# A nanobody against an acidic loop and strand

Recognizing an acidic surface poses a chemical problem: carboxylates are well solvated, and a partner that covers them must compensate for the water it displaces. The site in this case, on a bacterial ABM domain-containing protein, spread such groups across a loop, a short helix and a strand.

Target sequence: MKDETLGSGPVLRLFQVHTKPGCGAELIRKFARTSADVVAGQPGNQGYFFGHGVGADENYVVFTSVWRDLDAVKARFGDTWRDSFLPAGYEELIEDCSVRHIDVGTGWFVNIANDA

Starting nanobody sequence: QVQLVESGGGVVQPGRSLRLSCAASGSIFNISTMGWYRQAPGKQRELVASIKIKTGDTNYADSVKGRFTISRDNSKNTMYLQMNSLKPEDTAVYYCYAIERRRISGTIIKFYPYWGQGTQVTVSS

Predicted structure:
């Protein structure tokens, strides 16, 4: 318990994608409809945000969801929570992707106000 | 290492139906998605329908929703596209495709497509 930065959350689930050429806008559109539905309203979800890279990085897109703790992530995604969750239609737009989980309670804290 | 063979194309009148088949074979199989693209003369190849192998979840282009149905017979490694209420604008070469999913390093997953040779569908009176 002396290390108060460990395991307290929030946890970011960082879904990072390198899209096929010209597919970034389509994937962003799917994020707004499909990926948002995967996380919005789920127990422990505190929000999400997404966007694409600028300039030369236009085919790099990110969807980040914010969770109370890692247990909330595991409850939503099950035993394969470390893997990308890819709704139908996503793989056709993607060259490669990854998922990472970042515990921001260990030294980086962003207090995201609930204005909506 | 994945081979895809389409069949079932042909010439039909508007309003009629066709069923396309795609048989998949190969020695190692990490296919995560199968589906159909089509390409009309002078146009870019476009997605028609796809199905995720593990979950059965489907995705359709808006232009074919309600008319086309994708399905899969797991026992025969065969995917089908039932095309009903065909229109002249459905005229195209239809390509079966499959996407192999590979973990390249720690957290990075890469997607590799495989294509069939295509089958012609022509809708005209």
């Amino acid at each position: 318990m002396k290390d108060e930065t460990l395991g307290s959350g929030p946890v970011l689930r960082l879904f990072q994608v390198h899209t096929k050429p010209g597919c970034g806008a389509e994937l962003i559109r799917k994020f707004a409809r499909t990926s948002a539905d995967v996380v919005a309203g789920q127990p422990g979800n505190q929000g999400y945000f997404f966007g694409h890279g600028v300039g030369a990085d236009e085919n790099y897109v990110v969807f980040t969801s914010v969770w109370r703790d890692l247990d909330a992530v595991k409850a939503r995604f099950g035993d394969t929570w470390r893997d990308s969750f890819l709704p139908a239609g996503y793989e056709e737009l993607i060259e490669d992707c990854s998922v990472r989980h970042i515990d921001v309670g260990t030294g980086w804290f962003v207090n995201i106000a609930n204005d909506a | 290492q994945v081979q895809l063979v389409e069949s079932g194309g042909g010439v039909v009148q508007p309003g009629r139906s066709l069923r396309l088949s795609c048989a998949a074979s190969g020695s190692i199989f990490n296919i995560s998605t199968m589906g159909w693209y089509r390409q009309a003369p002078g146009k870019q190849r476009e997605l028609v329908a796809s199905i995720k192998i593990k979950t059965g979840d489907t995705n359709y282009a808006d232009s074919v929703k309600g008319r086309f149905t994708i399905s899969r017979d797991n026992s025969k490694n065969t995917m089908y596209l039932q095309m009903n209420s065909l229109k002249p604008e459905d005229t195209a070469v239809y390509y079966c495709y499959a996407i192999e999913r590979r973990r390249i390093s720690g957290t990075i997953i890469k997607f590799y497509p495989y294509w069939g040779q295509g089958t012609q569908v022509t809708v005209s009176s």

All structures and outcomes were computed rather than measured, so each binding effect is a prediction. Numbering is sequential along each chain and follows no antibody scheme. Every substitution was in the binder, and each design was built on the best design so far.

## Thr33Val

Thr33 in CDR1 hydrogen-bonded to target Glu91. Thr33Val made no real difference to predicted binding and was not kept. Valine, similar in shape, rested against Glu91, suggesting that packing could stand in for the hydroxyl.

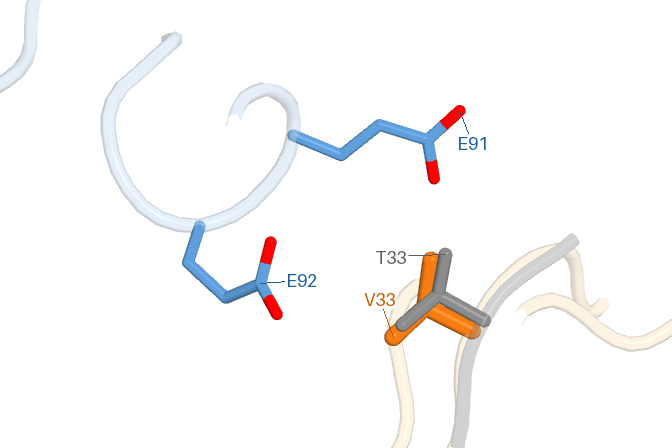
Thr33Val beside target Glu91 and Glu92, with the old side chain gray, the new one orange and target residues blue. Each close-up shows one of several predicted models, with close polar atoms joined by dashes; some don't hold up in repeat predictions, and the text doesn't count them.

## Ser32Lys/Ile108Val

Ser32 in CDR1 hydrogen-bonded to target Glu91, while Ile108 in CDR3 grazed target Asp96, Cys97 and Ser98. The outcome was a large predicted loss of binding, with no reliable placement of the nanobody. Despite its complementary charge, lysine may have been too long to replace serine, although neither substitution was tested alone.

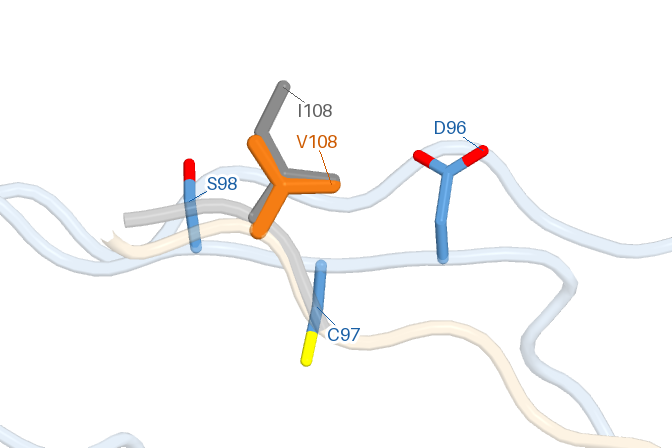
Ile108Val near target Asp96, Cys97 and Ser98.

## Ser50Tyr/Ile99Ser

Ser50 in CDR2 hydrogen-bonded to target Glu92, and Ile99 in CDR3 lay against target Glu91 and Glu92. The pair left the nanobody a far weaker predicted binder, without a dependable bound structure. Crowding by tyrosine, loss of the isoleucine's packing, or both could have been responsible.

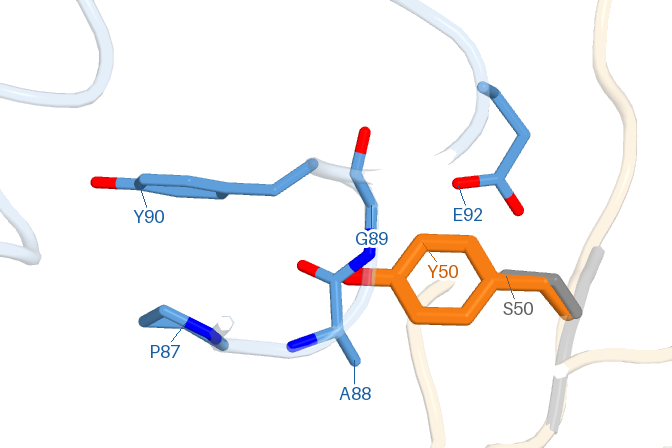
Ser50Tyr overlaid on the earlier pose, near target Ala88, Gly89 and Glu92.

## Tyr97Leu/Ile108Thr

In CDR3, Tyr97 both packed against and hydrogen-bonded to target Glu92, while Ile108 skimmed the target strand. This design was predicted to bind more tightly than the start and became the best design so far.

Leu97 made no lasting contact and Thr108 remained peripheral, but binder Thr107 gained packing and a backbone hydrogen bond at target Val99. The benefit may thus have been indirect, through a better-seated CDR3, and could not be assigned to either substitution.

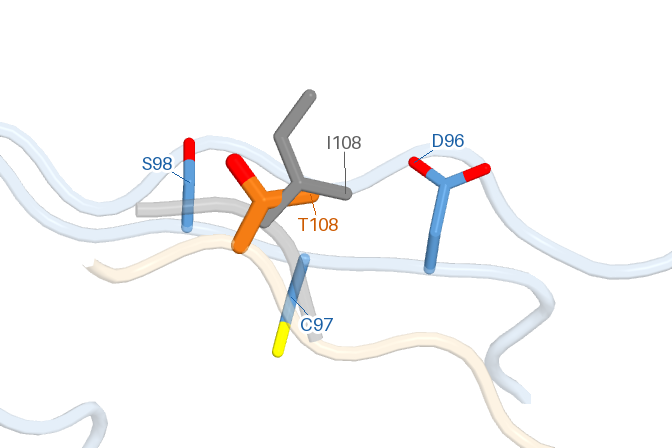
Ile108Thr alongside target Asp96, Cys97 and Ser98.

## Phe111Pro/Pro113Arg

Phe111 in CDR3 contacted target Leu86, Glu91, Ile94 and Cys97 and paired its backbone with Glu95. Nearby Pro113 only brushed target Lys20. In predicted binding, the variant was about level with the best design so far, and it was not kept.

Proline, which lacks an amide hydrogen, retained only the Ile94 contact. Arg113 bonded to the backbone of target Glu91 and Ile94 but approached the like charge of Lys20. Binder Lys52 gained a salt bridge to Glu91, and binder Arg101 a hydrogen bond to the target Ser84 backbone. Gains and losses plausibly cancelled.

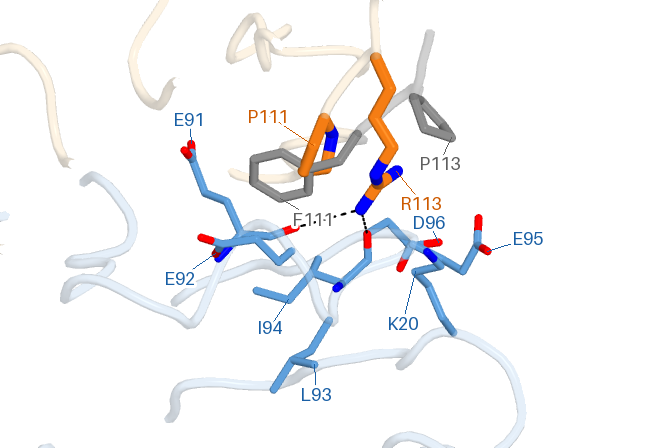
Phe111Pro/Pro113Arg with target Lys20, Glu91, Ile94 and Glu95.

## Lys52Phe/Ile109His

Lys52 in CDR2 bonded to the target Leu86 backbone and touched Ala88, while Ile109 in CDR3 paired backbones with target Cys97. The substitutions made predicted binding much worse, and no trustworthy complex emerged. Either ring may have fitted poorly so close to the target's main chain.

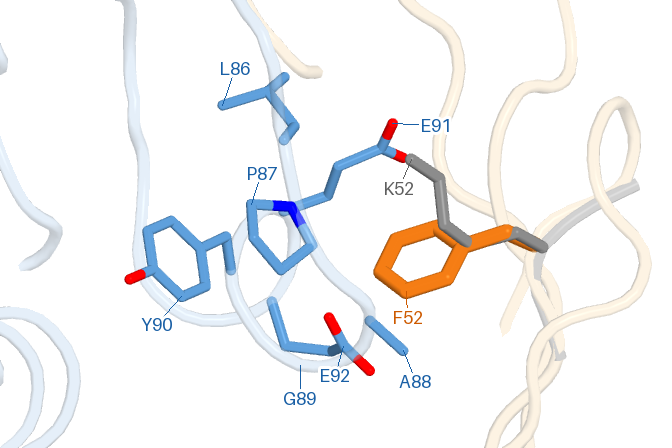
Lys52Phe overlaid on the earlier pose, near target Leu86, Pro87 and Ala88.

## Ser32Phe/Asn59Ser

Ser32 bonded to target Glu91, and Asn59 in CDR2 covered target Ala88 and Gly89. The result was a large loss of computed binding, with the nanobody's position left uncertain. A second bulky replacement of Ser32 hinted at limited room there, though shortening Asn59 may also have mattered.

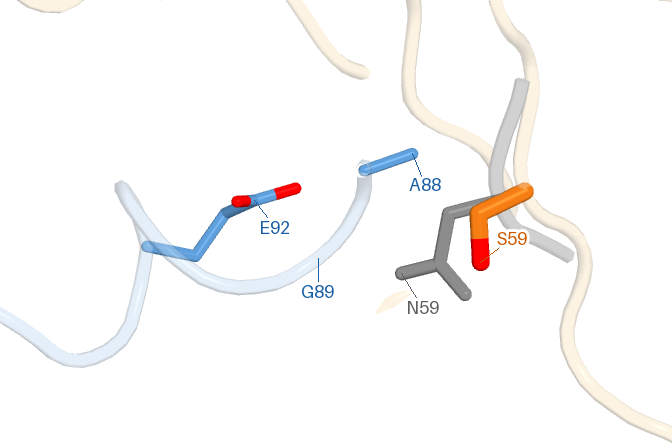
Asn59Ser overlaid on the earlier pose, beside target Ala88, Gly89 and Glu92.

## Lys52Leu

Lys52, with its hydrogen bond to target Leu86 and contact with Ala88, was next replaced alone. Lys52Leu left the nanobody a stronger predicted binder and was carried forward.

Leucine gave up the hydrogen bond but still met Ala88, and binder Arg101 formed a salt bridge with target Glu91. An aliphatic side chain probably covered this loop without the cost of desolvating a charge, and removing the lysine may have favored the arginine's approach.

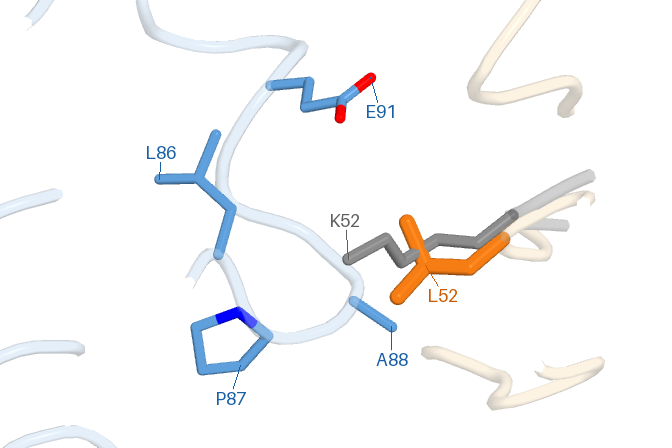
Lys52Leu among target Leu86, Pro87, Ala88 and Glu91.

## Ser50Asn/Ile99Leu

Ser50 bonded to target Glu92, and Ile99 lay across both Glu91 and Glu92. The variant was modelled as looser than the best design so far and was set aside. Asn50 still bonded to Glu92 and Leu99 still touched both glutamates, so the contacts did not explain the decline.

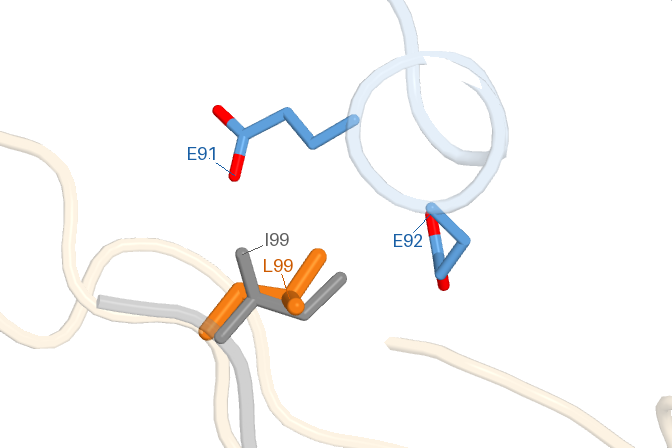
Ile99Leu against target Glu91 and Glu92.

## Ser50Val/Arg103Met

Ser50 offered its hydroxyl to target Glu92, while Arg103 in CDR3 formed a salt bridge with target Asp83. The predictions marked this pair as weaker than the best design so far.

Val50 made only packing contacts, with target Ala88 and Glu92, and Met103 found no stable partner. Binder Arg101 also lost its salt bridge, and binder Thr107 its packing against target Val99. Depriving several carboxylates of polar partners was the likely cost.

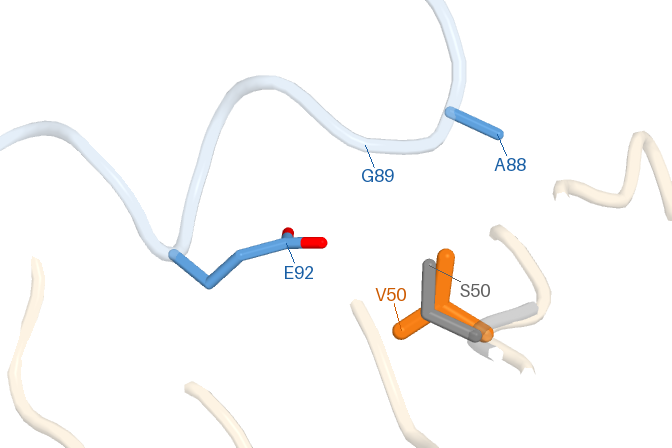
Ser50Val near target Ala88, Gly89 and Glu92.

## Asp57Glu/Phe111Leu

Asp57 in CDR2 scarcely reached target Ala88, whereas Phe111 sat among target Leu86, Glu91, Ile94 and Cys97. Together the substitutions improved predicted binding, and both were kept.

Glu57, one methylene longer, packed against Ala88 and hydrogen-bonded to its backbone. Leu111 retained target Glu91, Ile94 and the backbone bond to Glu95, while binder Ile109 now packed against Cys97. Longer reach, repacking along the strand, or both may have helped.

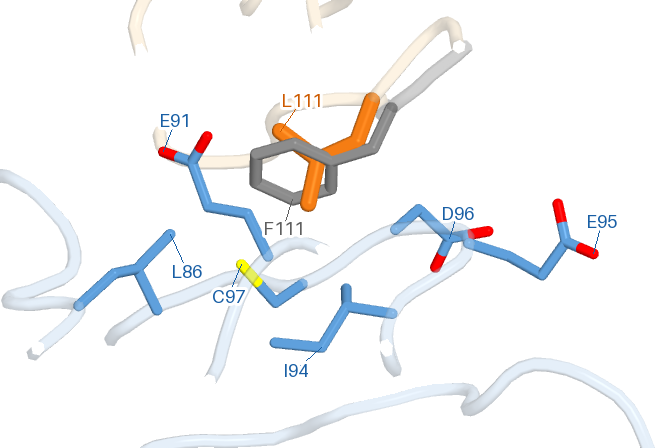
Phe111Leu with target Leu86, Glu91, Ile94 and Cys97.

## Ser50Ala/Leu111Phe

Ser50 bonded to target Glu92, and Leu111 contacted target Glu91, Ile94 and Glu95. The outcome was a steep predicted loss of binding, with no well-defined complex. Earlier designs had accommodated Phe111, which cast suspicion on Ser50Ala. Yet Val50 had also lacked a hydroxyl and its design fell less, so the missing hydrogen bond was probably not the whole cause.

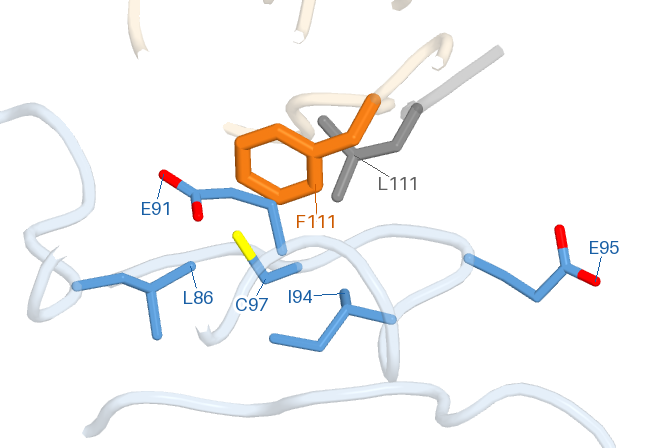
Leu111Phe amid target Leu86, Glu91, Ile94 and Cys97.

## Thr33Ile/Ile109Leu

Thr33 hydrogen-bonded to target Glu91, and Ile109 held target Cys97 through backbone pairing and packing. These substitutions left a much weaker predicted binder.

Leu109 preserved both interactions. Ile33 lay against target Glu91 and Glu92, and binder Arg101 added packing with Glu91, but binder Glu57 lost its bond to target Ala88. Since Val33 had been tolerated, extra bulk seemed a likelier fault than hydroxyl loss, though Leu109 could have contributed.

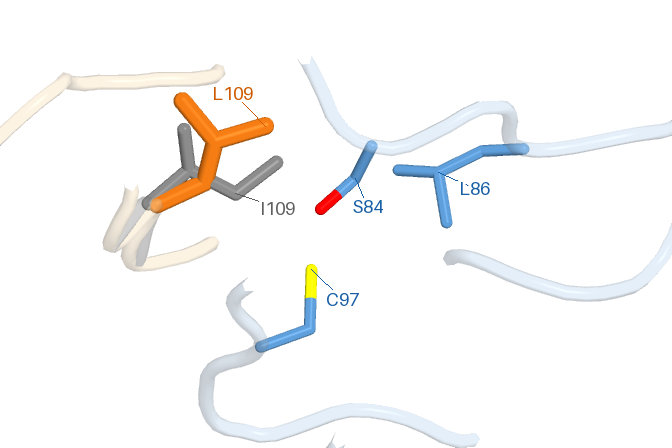
Ile109Leu near target Ser84, Leu86 and Cys97.

## Arg101Tyr

Arg101 in CDR3 formed the salt bridge with target Glu91. Arg101Tyr was computed to be far looser than the best design so far, and its bound position could not be established. Tyrosine can donate a hydrogen bond but carries no positive charge, so this lone substitution suggested a need for arginine's charge or flexible reach.

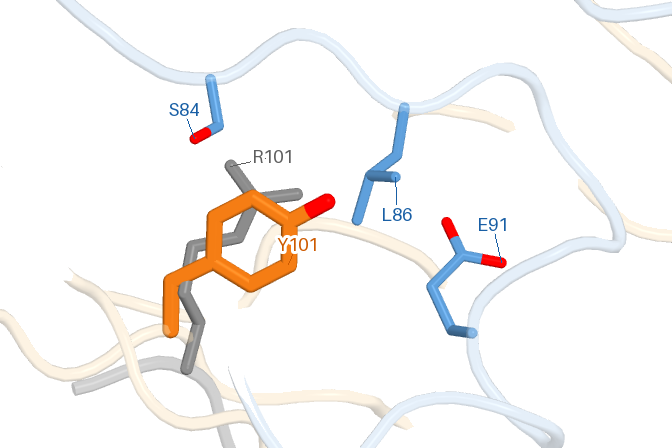
Arg101Tyr beside target Ser84, Leu86 and Glu91.

## Ser32Pro/Asn59Tyr

Ser32 bonded to target Glu91, and Asn59 rested on target Ala88 and Gly89. The pair was flagged as far weaker in predicted binding.

Pro32 made no persistent contact. Tyr59 and binder framework Leu47 touched Ala88, but binder Ser50 lost its bond to target Glu92, and binder Leu52 left target Pro87 and Ala88. The larger ring or the constrained proline backbone may have shifted CDR2 against the target.

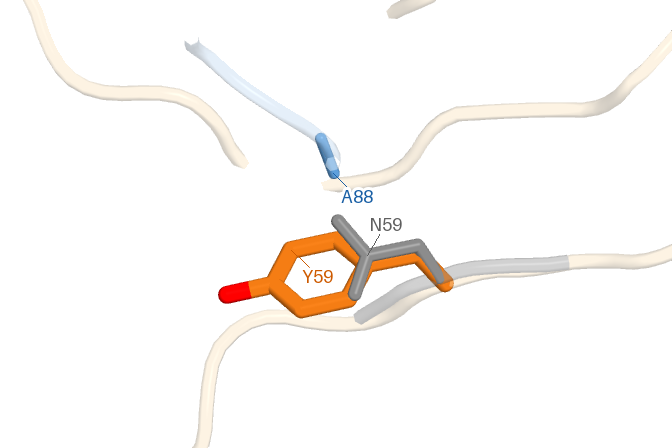
Asn59Tyr at target Ala88, with the earlier binder overlaid on the new pose.

## Arg103His/Lys110Trp

In CDR3, Arg103 paired with target Asp83 and Lys110 lay against target Asp96. The substitutions made modelled binding much worse and yielded no credible bound arrangement. Both exchanged a flexible cation near an aspartate for a largely neutral ring, which probably eroded charge complementarity.

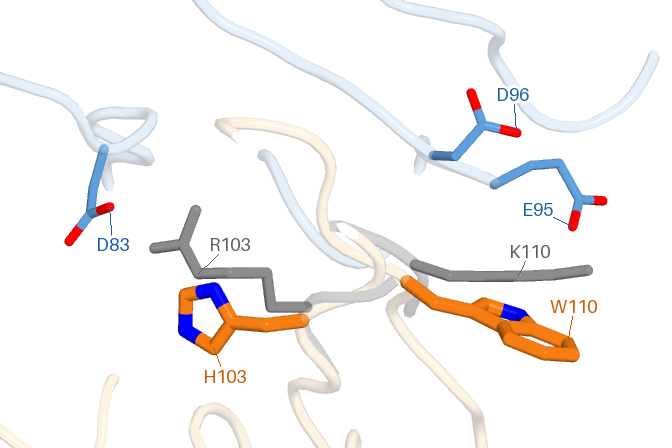
Arg103His/Lys110Trp overlaid on the earlier pose, with target Asp83, Glu95 and Asp96.

## The resulting nanobody

The best design overall carried Lys52Leu/Asp57Glu/Tyr97Leu/Ile108Thr/Phe111Leu. It was predicted to bind far better than the start, with a confidently modelled interface.

Final sequence: QVQLVESGGGVVQPGRSLRLSCAASGSIFNISTMGWYRQAPGKQRELVASILIKTGETNYADSVKGRFTISRDNSKNTMYLQMNSLKPEDTAVYYCLAIERRRISGTTIKLYPYWGQGTQVTVSS

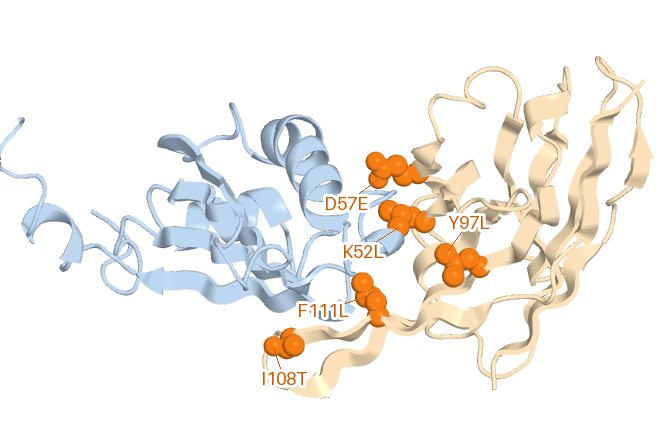
The final complex, with the target pale blue, the binder pale orange and side chains that differ from the start as orange spheres.

## What the site asked of a binder

The predictions favored small polar side chains at the target's central glutamates: binder Ser32 and Thr33 at Glu91, with valine tolerated at 33, and binder Ser50 at Glu92. Binder Ile99 packed across both. Long cations completed the match, with binder Arg101, Arg103 and Lys110 facing target Glu91, Asp83 and Asp96, respectively.

At the target loop around Ala88, they favored aliphatic Leu52 alongside polar Glu57 and Asn59 in the binder. Along the target strand, binder Thr107, Ile109 and Leu111 combined packing with hydrogen bonds to the main chain.

They disfavored designs that removed the CDR3 cations, replaced Ser32 or Ser50, or added bulk at binder positions 33 or 59. The evidence was clearest for Leu52 and Arg101, where single substitutions changed the outcome, while most other preferences rested on paired changes.